Q: The target is a JAB1/MPN/MOV34 metalloenzyme domain-containing protein from Sphingomonadales: MWVMEIEVTSAVLKRLRSEAERAAPEECCGILLGGGNSIADALPAANVAQDPRRHFEVDPQTLVDAHRAARAGGPEVAGYYHSHPMGPAFPSATDRAMASGDGRIWAIIGKDDVTFWRDGEEGFLRLSCRLRER

The starting binder is an antibody Fv: VH: QVQLVQSGGGLVKPGGSLRLSCAASGFTLSNYQMSWIRQAPGKGLEWVSDIFQAGDHIEYADFVKGRLTISRDNVKNSMYLHMNSLRVEDTAVYYCARIGGRRHVWGQGTLVTVSA VL: EIVMTQSPGTLSLSPGETATLSCRASQMLDDYAVAWYQQRRGQAPRLLIYGNTKRATDTPDRFRGSGSGTDFILTISRLEPEDFAVYYCQYEANFRMTFGQGTKLEIK

Where do they meet?

A: The site spans the target's helical stretch from Ala93 to Met98, the Pro88 to Ser92 loop, Arg54 and His55, and the region from Trp117 to Arg126. Binder residues are marked HC for heavy chain or LC for light chain, numbered sequentially along each. All structures and effects here come from computational prediction, not measurement. Each step is compared with the template, the best design up to that point.

Q: What does LC Asp30Glu do in CDR-L1?

A: It leaves predicted binding about the same, so the template stays. Aspartate forms a salt bridge with the target's Arg54 and rests against His55. The longer glutamate touches both but loses the bridge, which suggests that this pairing is dispensable here.

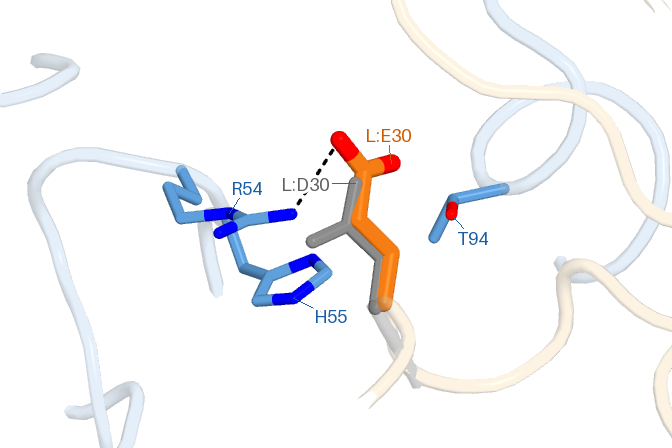
LC Asp30Glu near the target's Arg54, His55 and Thr94, with the old side chain gray, the new one orange and target residues blue. These views use one predicted model apiece and draw its polar contacts as dashes; the description keeps to bonds found in a majority of the models.

Q: What about HC Asp56Lys in CDR-H2, with LC Asp30Gly and LC Tyr32Lys in CDR-L1?

A: The set is predicted to impair binding severely and is dropped. In the template, HC Asp56 pairs with the target's Arg126, LC Asp30 pairs with Arg54, and LC Tyr32 lies against Thr94 and Met98. The variant has no reliable placement. Removing acids and adding lysines beside an arginine-bearing surface plausibly causes repulsion, but no single mutation can be blamed.

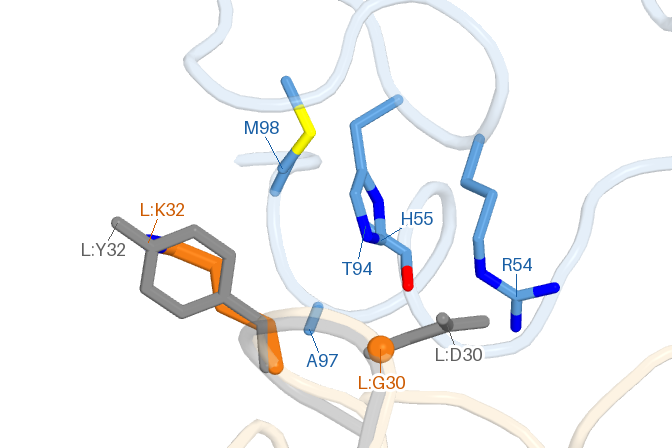
LC Tyr32Lys and LC Asp30Gly with the target's Arg54, His55, Thr94, Ala97 and Met98.

Q: How does HC Phe52Tyr in CDR-H2 fare alongside LC Gly51Leu and LC Lys54Met in CDR-L2?

A: It ranks far lower, and the template is unchanged. HC Phe52 originally sits against the target's Phe90, LC Gly51 grazes Ala97, and LC Lys54 hydrogen-bonds to the Ala97 backbone. Leucine may crowd the helix, and methionine cannot donate that bond, but the predicted arrangement is too uncertain to show the cause.

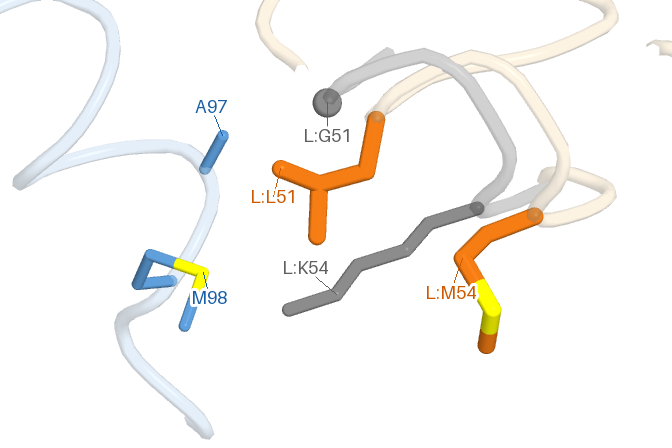
LC Gly51Leu and LC Lys54Met beside the target's Ala97 and Met98.

Q: And HC Tyr32His in CDR-H1 with LC Phe95Tyr in CDR-L3?

A: This is a predicted gain, and both mutations enter the template. LC Phe95 lies along the target's Pro88, Phe90, Pro91 and Ser92. Tyrosine keeps that packing except at Pro91, and adds hydrogen bonds to His84 and the Phe90 backbone. HC His32 only brushes Glu122 and Leu125, where tyrosine packed, and HC Arg103 loses its salt bridge to Glu122. The new hydroxyl is the likelier benefit, though the pair is not separated.

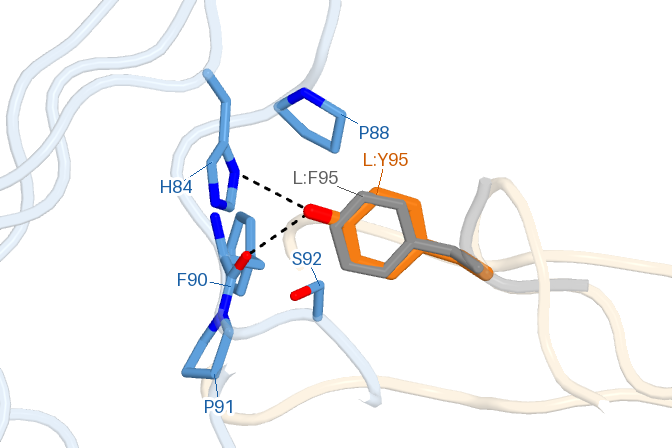
LC Phe95Tyr with the target's His84, Pro88, Phe90, Pro91 and Ser92.

Q: What happens with LC Tyr32Leu alone?

A: It is predicted to stabilize the complex and is carried forward. Tyrosine contacts the target's Thr94 and Met98, while leucine reaches Ala97 as well. Nearby, LC Asp30 gains a hydrogen bond to His55. A compact, branched hydrophobe appears to fit this helix face better than a large ring.

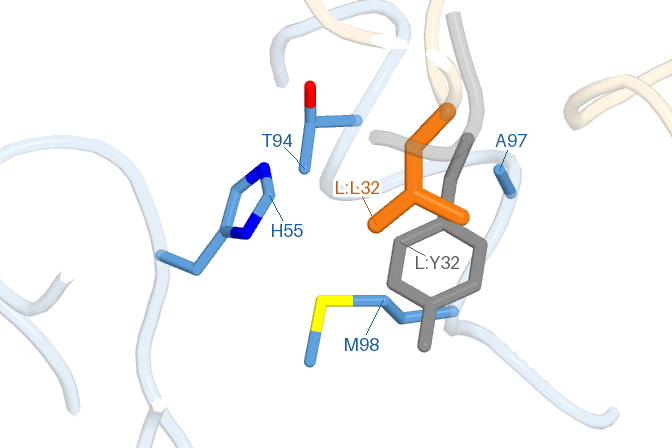
LC Tyr32Leu with the target's His55, Thr94, Ala97 and Met98.

Q: What follows from LC Tyr91Arg and LC Glu92Gln in CDR-L3?

A: The variant is expected to be a much weaker binder and is set aside. LC Glu92 forms a salt bridge with the target's Arg96, packs against Ala93 and hydrogen-bonds to its backbone. Glutamine retains the packing and hydrogen-bonds to Arg96, but loses the charge pairing and backbone bond. A new bond from HC Arg102 to the target's Ser100 backbone does not compensate. The lost charge is a plausible cause. Neither residue at LC 91 touches the target consistently, though arginine there could disturb the loop.

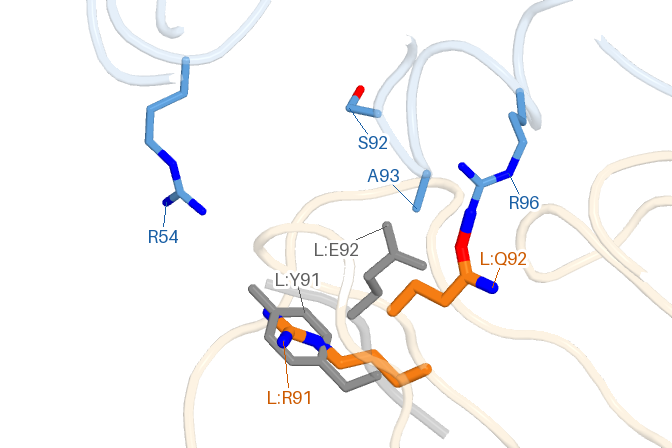
LC Glu92Gln and LC Tyr91Arg near the target's Arg54, Ser92, Ala93 and Arg96.

Q: How about HC Gln33Arg in CDR-H1, with HC Ala54Gly and HC His57Tyr in CDR-H2?

A: Together they are predicted to improve binding, and all three join the template. HC Tyr57 covers the target's Pro88 and Phe90 as histidine did, perhaps more effectively with its larger ring. HC Gly54, like alanine, just skims Arg126, but neighboring HC Gln53 gains a hydrogen bond from its own backbone to that arginine. HC Arg33 trades a hydrogen bond with Arg96 for a close approach of like charges, so its contacts do not explain the gain.

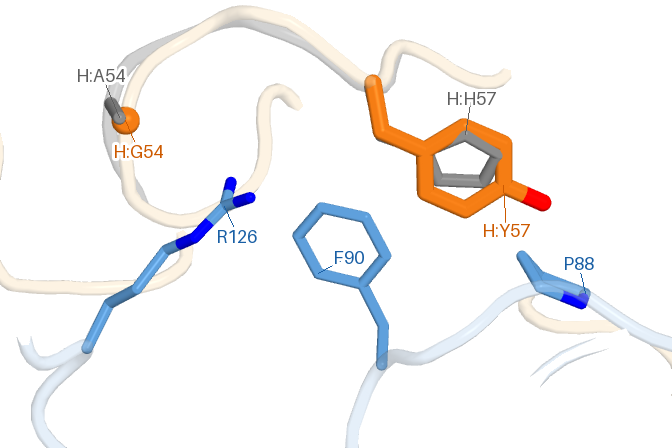
HC His57Tyr and HC Ala54Gly with the target's Pro88, Phe90 and Arg126.

Q: What is the effect of HC Phe52Ser, LC Asp31Ile in CDR-L1 and LC Tyr95Arg?

A: A large predicted loss results, so none is kept. LC Arg95 gives up tyrosine's hydrogen bonds and broad packing, making only glancing contact with the target's Phe90. HC Ser52 still touches Phe90 but offers little nonpolar surface. LC Ile31 packs against His55 and Thr94, whereas aspartate only grazed Arg54. LC Asp30 loses its hold on His55, and HC Gln53 loses its backbone bond to Arg126. Stripping aromatic rings from around Phe90 probably contributes.

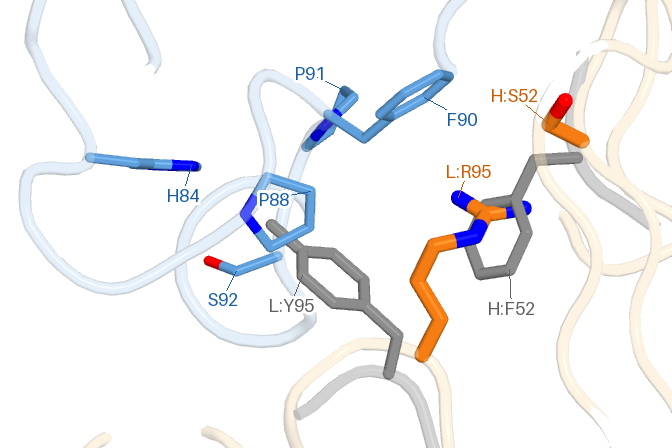
LC Tyr95Arg and HC Phe52Ser with the target's His84, Pro88, Phe90, Pro91 and Ser92.

Q: Where does HC Arg33Gln land when combined with LC Leu32Thr and LC Lys54Ile?

A: It ranks about level with the template, which stays. HC Gln33 removes the like-charge approach and restores the hydrogen bond to the target's Arg96. LC Thr32 touches and hydrogen-bonds to Thr94, but gives up leucine's packing on His55, Ala97 and Met98. LC Ile54 replaces the bond to the Ala97 backbone with nonpolar contact. Gains and losses may cancel, or each may be small.

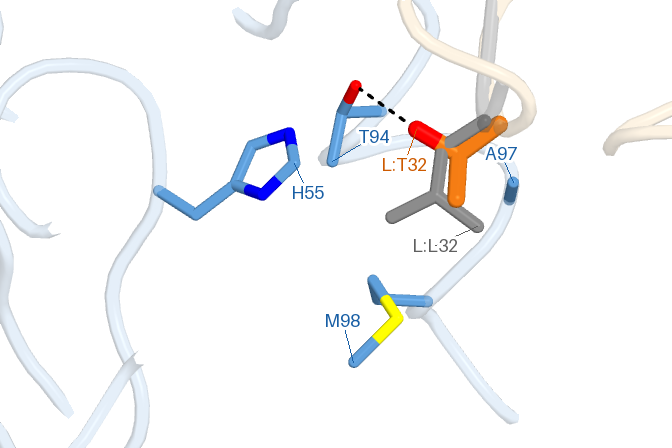
LC Leu32Thr with the target's His55, Thr94, Ala97 and Met98.

Q: What about HC Asp56Leu and LC Glu92Met, with LC Tyr50Trp in the framework?

A: These are predicted to destabilize the complex greatly and are discarded. No dependable binding geometry emerges. Leucine and methionine cannot reproduce the acids' salt bridges to the target's Arg126 and Arg96, and tryptophan adds bulk where tyrosine meets Ala97. Losing the charge pairs is a reasonable explanation, though crowding could also matter.

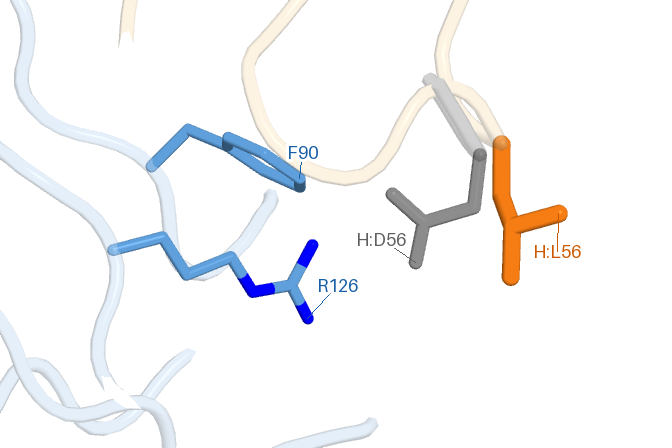
HC Asp56Leu, laid onto the earlier design's pose, with the target's Phe90 and Arg126.

Q: How do HC Tyr57Ile, LC Leu32Tyr and LC Tyr95Phe perform together?

A: They rank far lower and are not adopted. HC Ile57 keeps contact with the target's Phe90 but loses Pro88. LC Tyr32 packs only against Thr94, covering less than leucine. LC Phe95 still lies along the Pro88 to Ser92 loop but cannot hydrogen-bond to His84 or the Phe90 backbone. The HC Arg98 bridge to Glu122 and the LC Asp30 bond to His55 also disappear. Both LC mutations reverse parts of earlier gains, so the result agrees with those steps without isolating a cause.

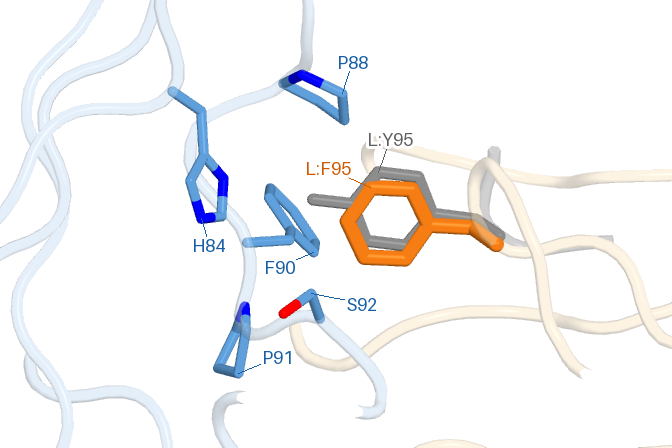
LC Tyr95Phe with the target's His84, Pro88, Phe90, Pro91 and Ser92.

Q: And HC Phe52Gln, HC Arg102Lys in CDR-H3 and LC Leu29Val in CDR-L1?

A: The combination is predicted to impair binding, so the template holds. HC Gln52 still meets the target's Phe90, but with a polar amide in place of a ring. HC Lys102 bonds to the Ser100 backbone, whereas arginine bonded to that of Glu121. LC Val29 loses leucine's faint contact with Arg54. Poorer packing on Phe90 is one possible reason among these changes.

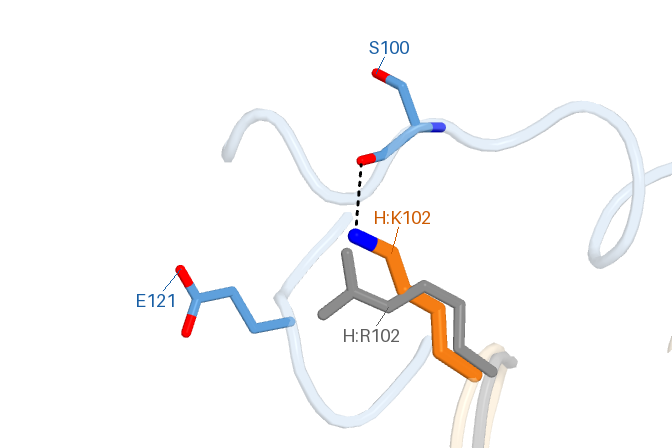
HC Arg102Lys with the target's Ser100 and Glu121.

Q: What does HC Gly54Ser do by itself?

A: It ranks lower and is left out. Serine packs against the target's Phe90, where glycine only skimmed Arg126. Meanwhile, Arg126 loses both its bond to the HC Gln53 backbone and its salt bridge to HC Asp56. Glycine may allow a loop shape that serves both interactions, consistent with the backbone bond also being absent with alanine.

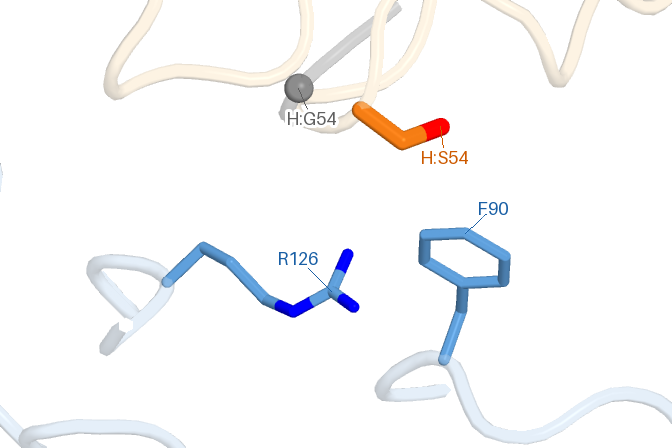
HC Gly54Ser with the target's Phe90 and Arg126.

Q: What comes of HC Gln53Tyr in the same loop?

A: A weaker binder is expected, and glutamine stays. It packs against the target's Trp117 and Arg126, hydrogen-bonds to the Phe124 backbone, and bonds to Arg126 through its own backbone. Tyrosine packs against Phe90, Pro91 and Trp117 but loses those bonds, and the HC Asp56 salt bridge goes too. Added ring contact apparently cannot replace this polar network.

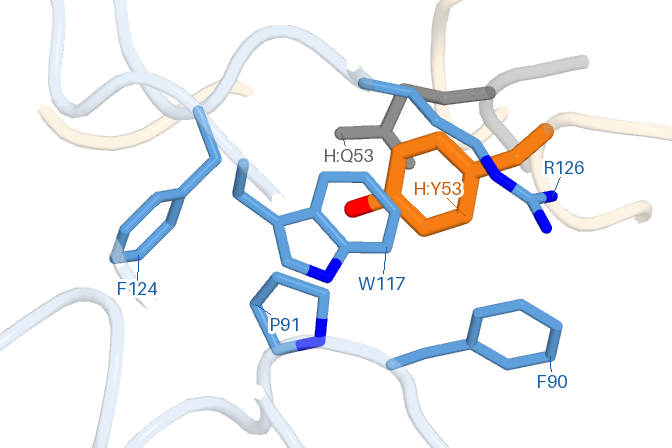
HC Gln53Tyr with the target's Phe90, Pro91, Trp117, Phe124 and Arg126.

Q: What does LC Glu92Lys do?

A: It brings a large predicted loss and is rejected. Glutamate engages the target's Ala93 and pairs with Arg96, while the lysine variant cannot be positioned with confidence. Placing a positive charge beside Arg96 probably turns attraction into repulsion. This mutation stands alone, and it agrees with the losses in the sets containing glutamine or methionine here.

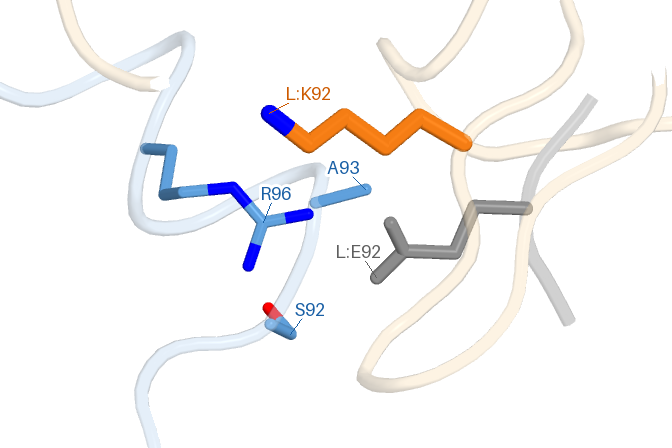
LC Glu92Lys with the target's Ser92, Ala93 and Arg96.

Q: Which design ranks highest overall?

A: It carries HC Tyr32His, Gln33Arg, Ala54Gly and His57Tyr, plus LC Tyr32Leu and Phe95Tyr. It ranks far above the start, with a confidently predicted interface. Its sequence is: VH: QVQLVQSGGGLVKPGGSLRLSCAASGFTLSNHRMSWIRQAPGKGLEWVSDIFQGGDYIEYADFVKGRLTISRDNVKNSMYLHMNSLRVEDTAVYYCARIGGRRHVWGQGTLVTVSA VL: EIVMTQSPGTLSLSPGETATLSCRASQMLDDLAVAWYQQRRGQAPRLLIYGNTKRATDTPDRFRGSGSGTDFILTISRLEPEDFAVYYCQYEANYRMTFGQGTKLEIK

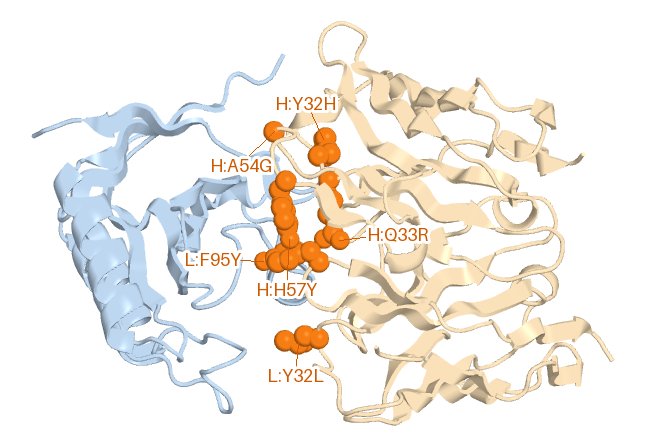
The whole final complex, with the target pale blue, the binder pale orange and side chains that differ from the start as orange spheres.

Q: What does this target want from a binder?

A: The predictions favor acids at LC 92 and HC 56, facing the target's Arg96 and Arg126, with the clearest evidence for LC Glu92. They favor HC Gln53 and Gly54, which support the hydrogen bonds to Phe124 and Arg126, and leucine over tyrosine at LC 32 against the helix.

Around the target's Pro88 and Phe90, they favor aromatic rings at HC 52, HC 57 and LC 95, the last a tyrosine able to bond with His84, although this evidence comes from combined mutations. LC 30 accepts either acid, and HC Arg33 has no demonstrated benefit of its own.

The predictions argue against removing or reversing the charges at LC 92 and HC 56, replacing the rings around Phe90 with nonaromatic side chains, and gaining packing in CDR-H2 at the expense of its polar contacts.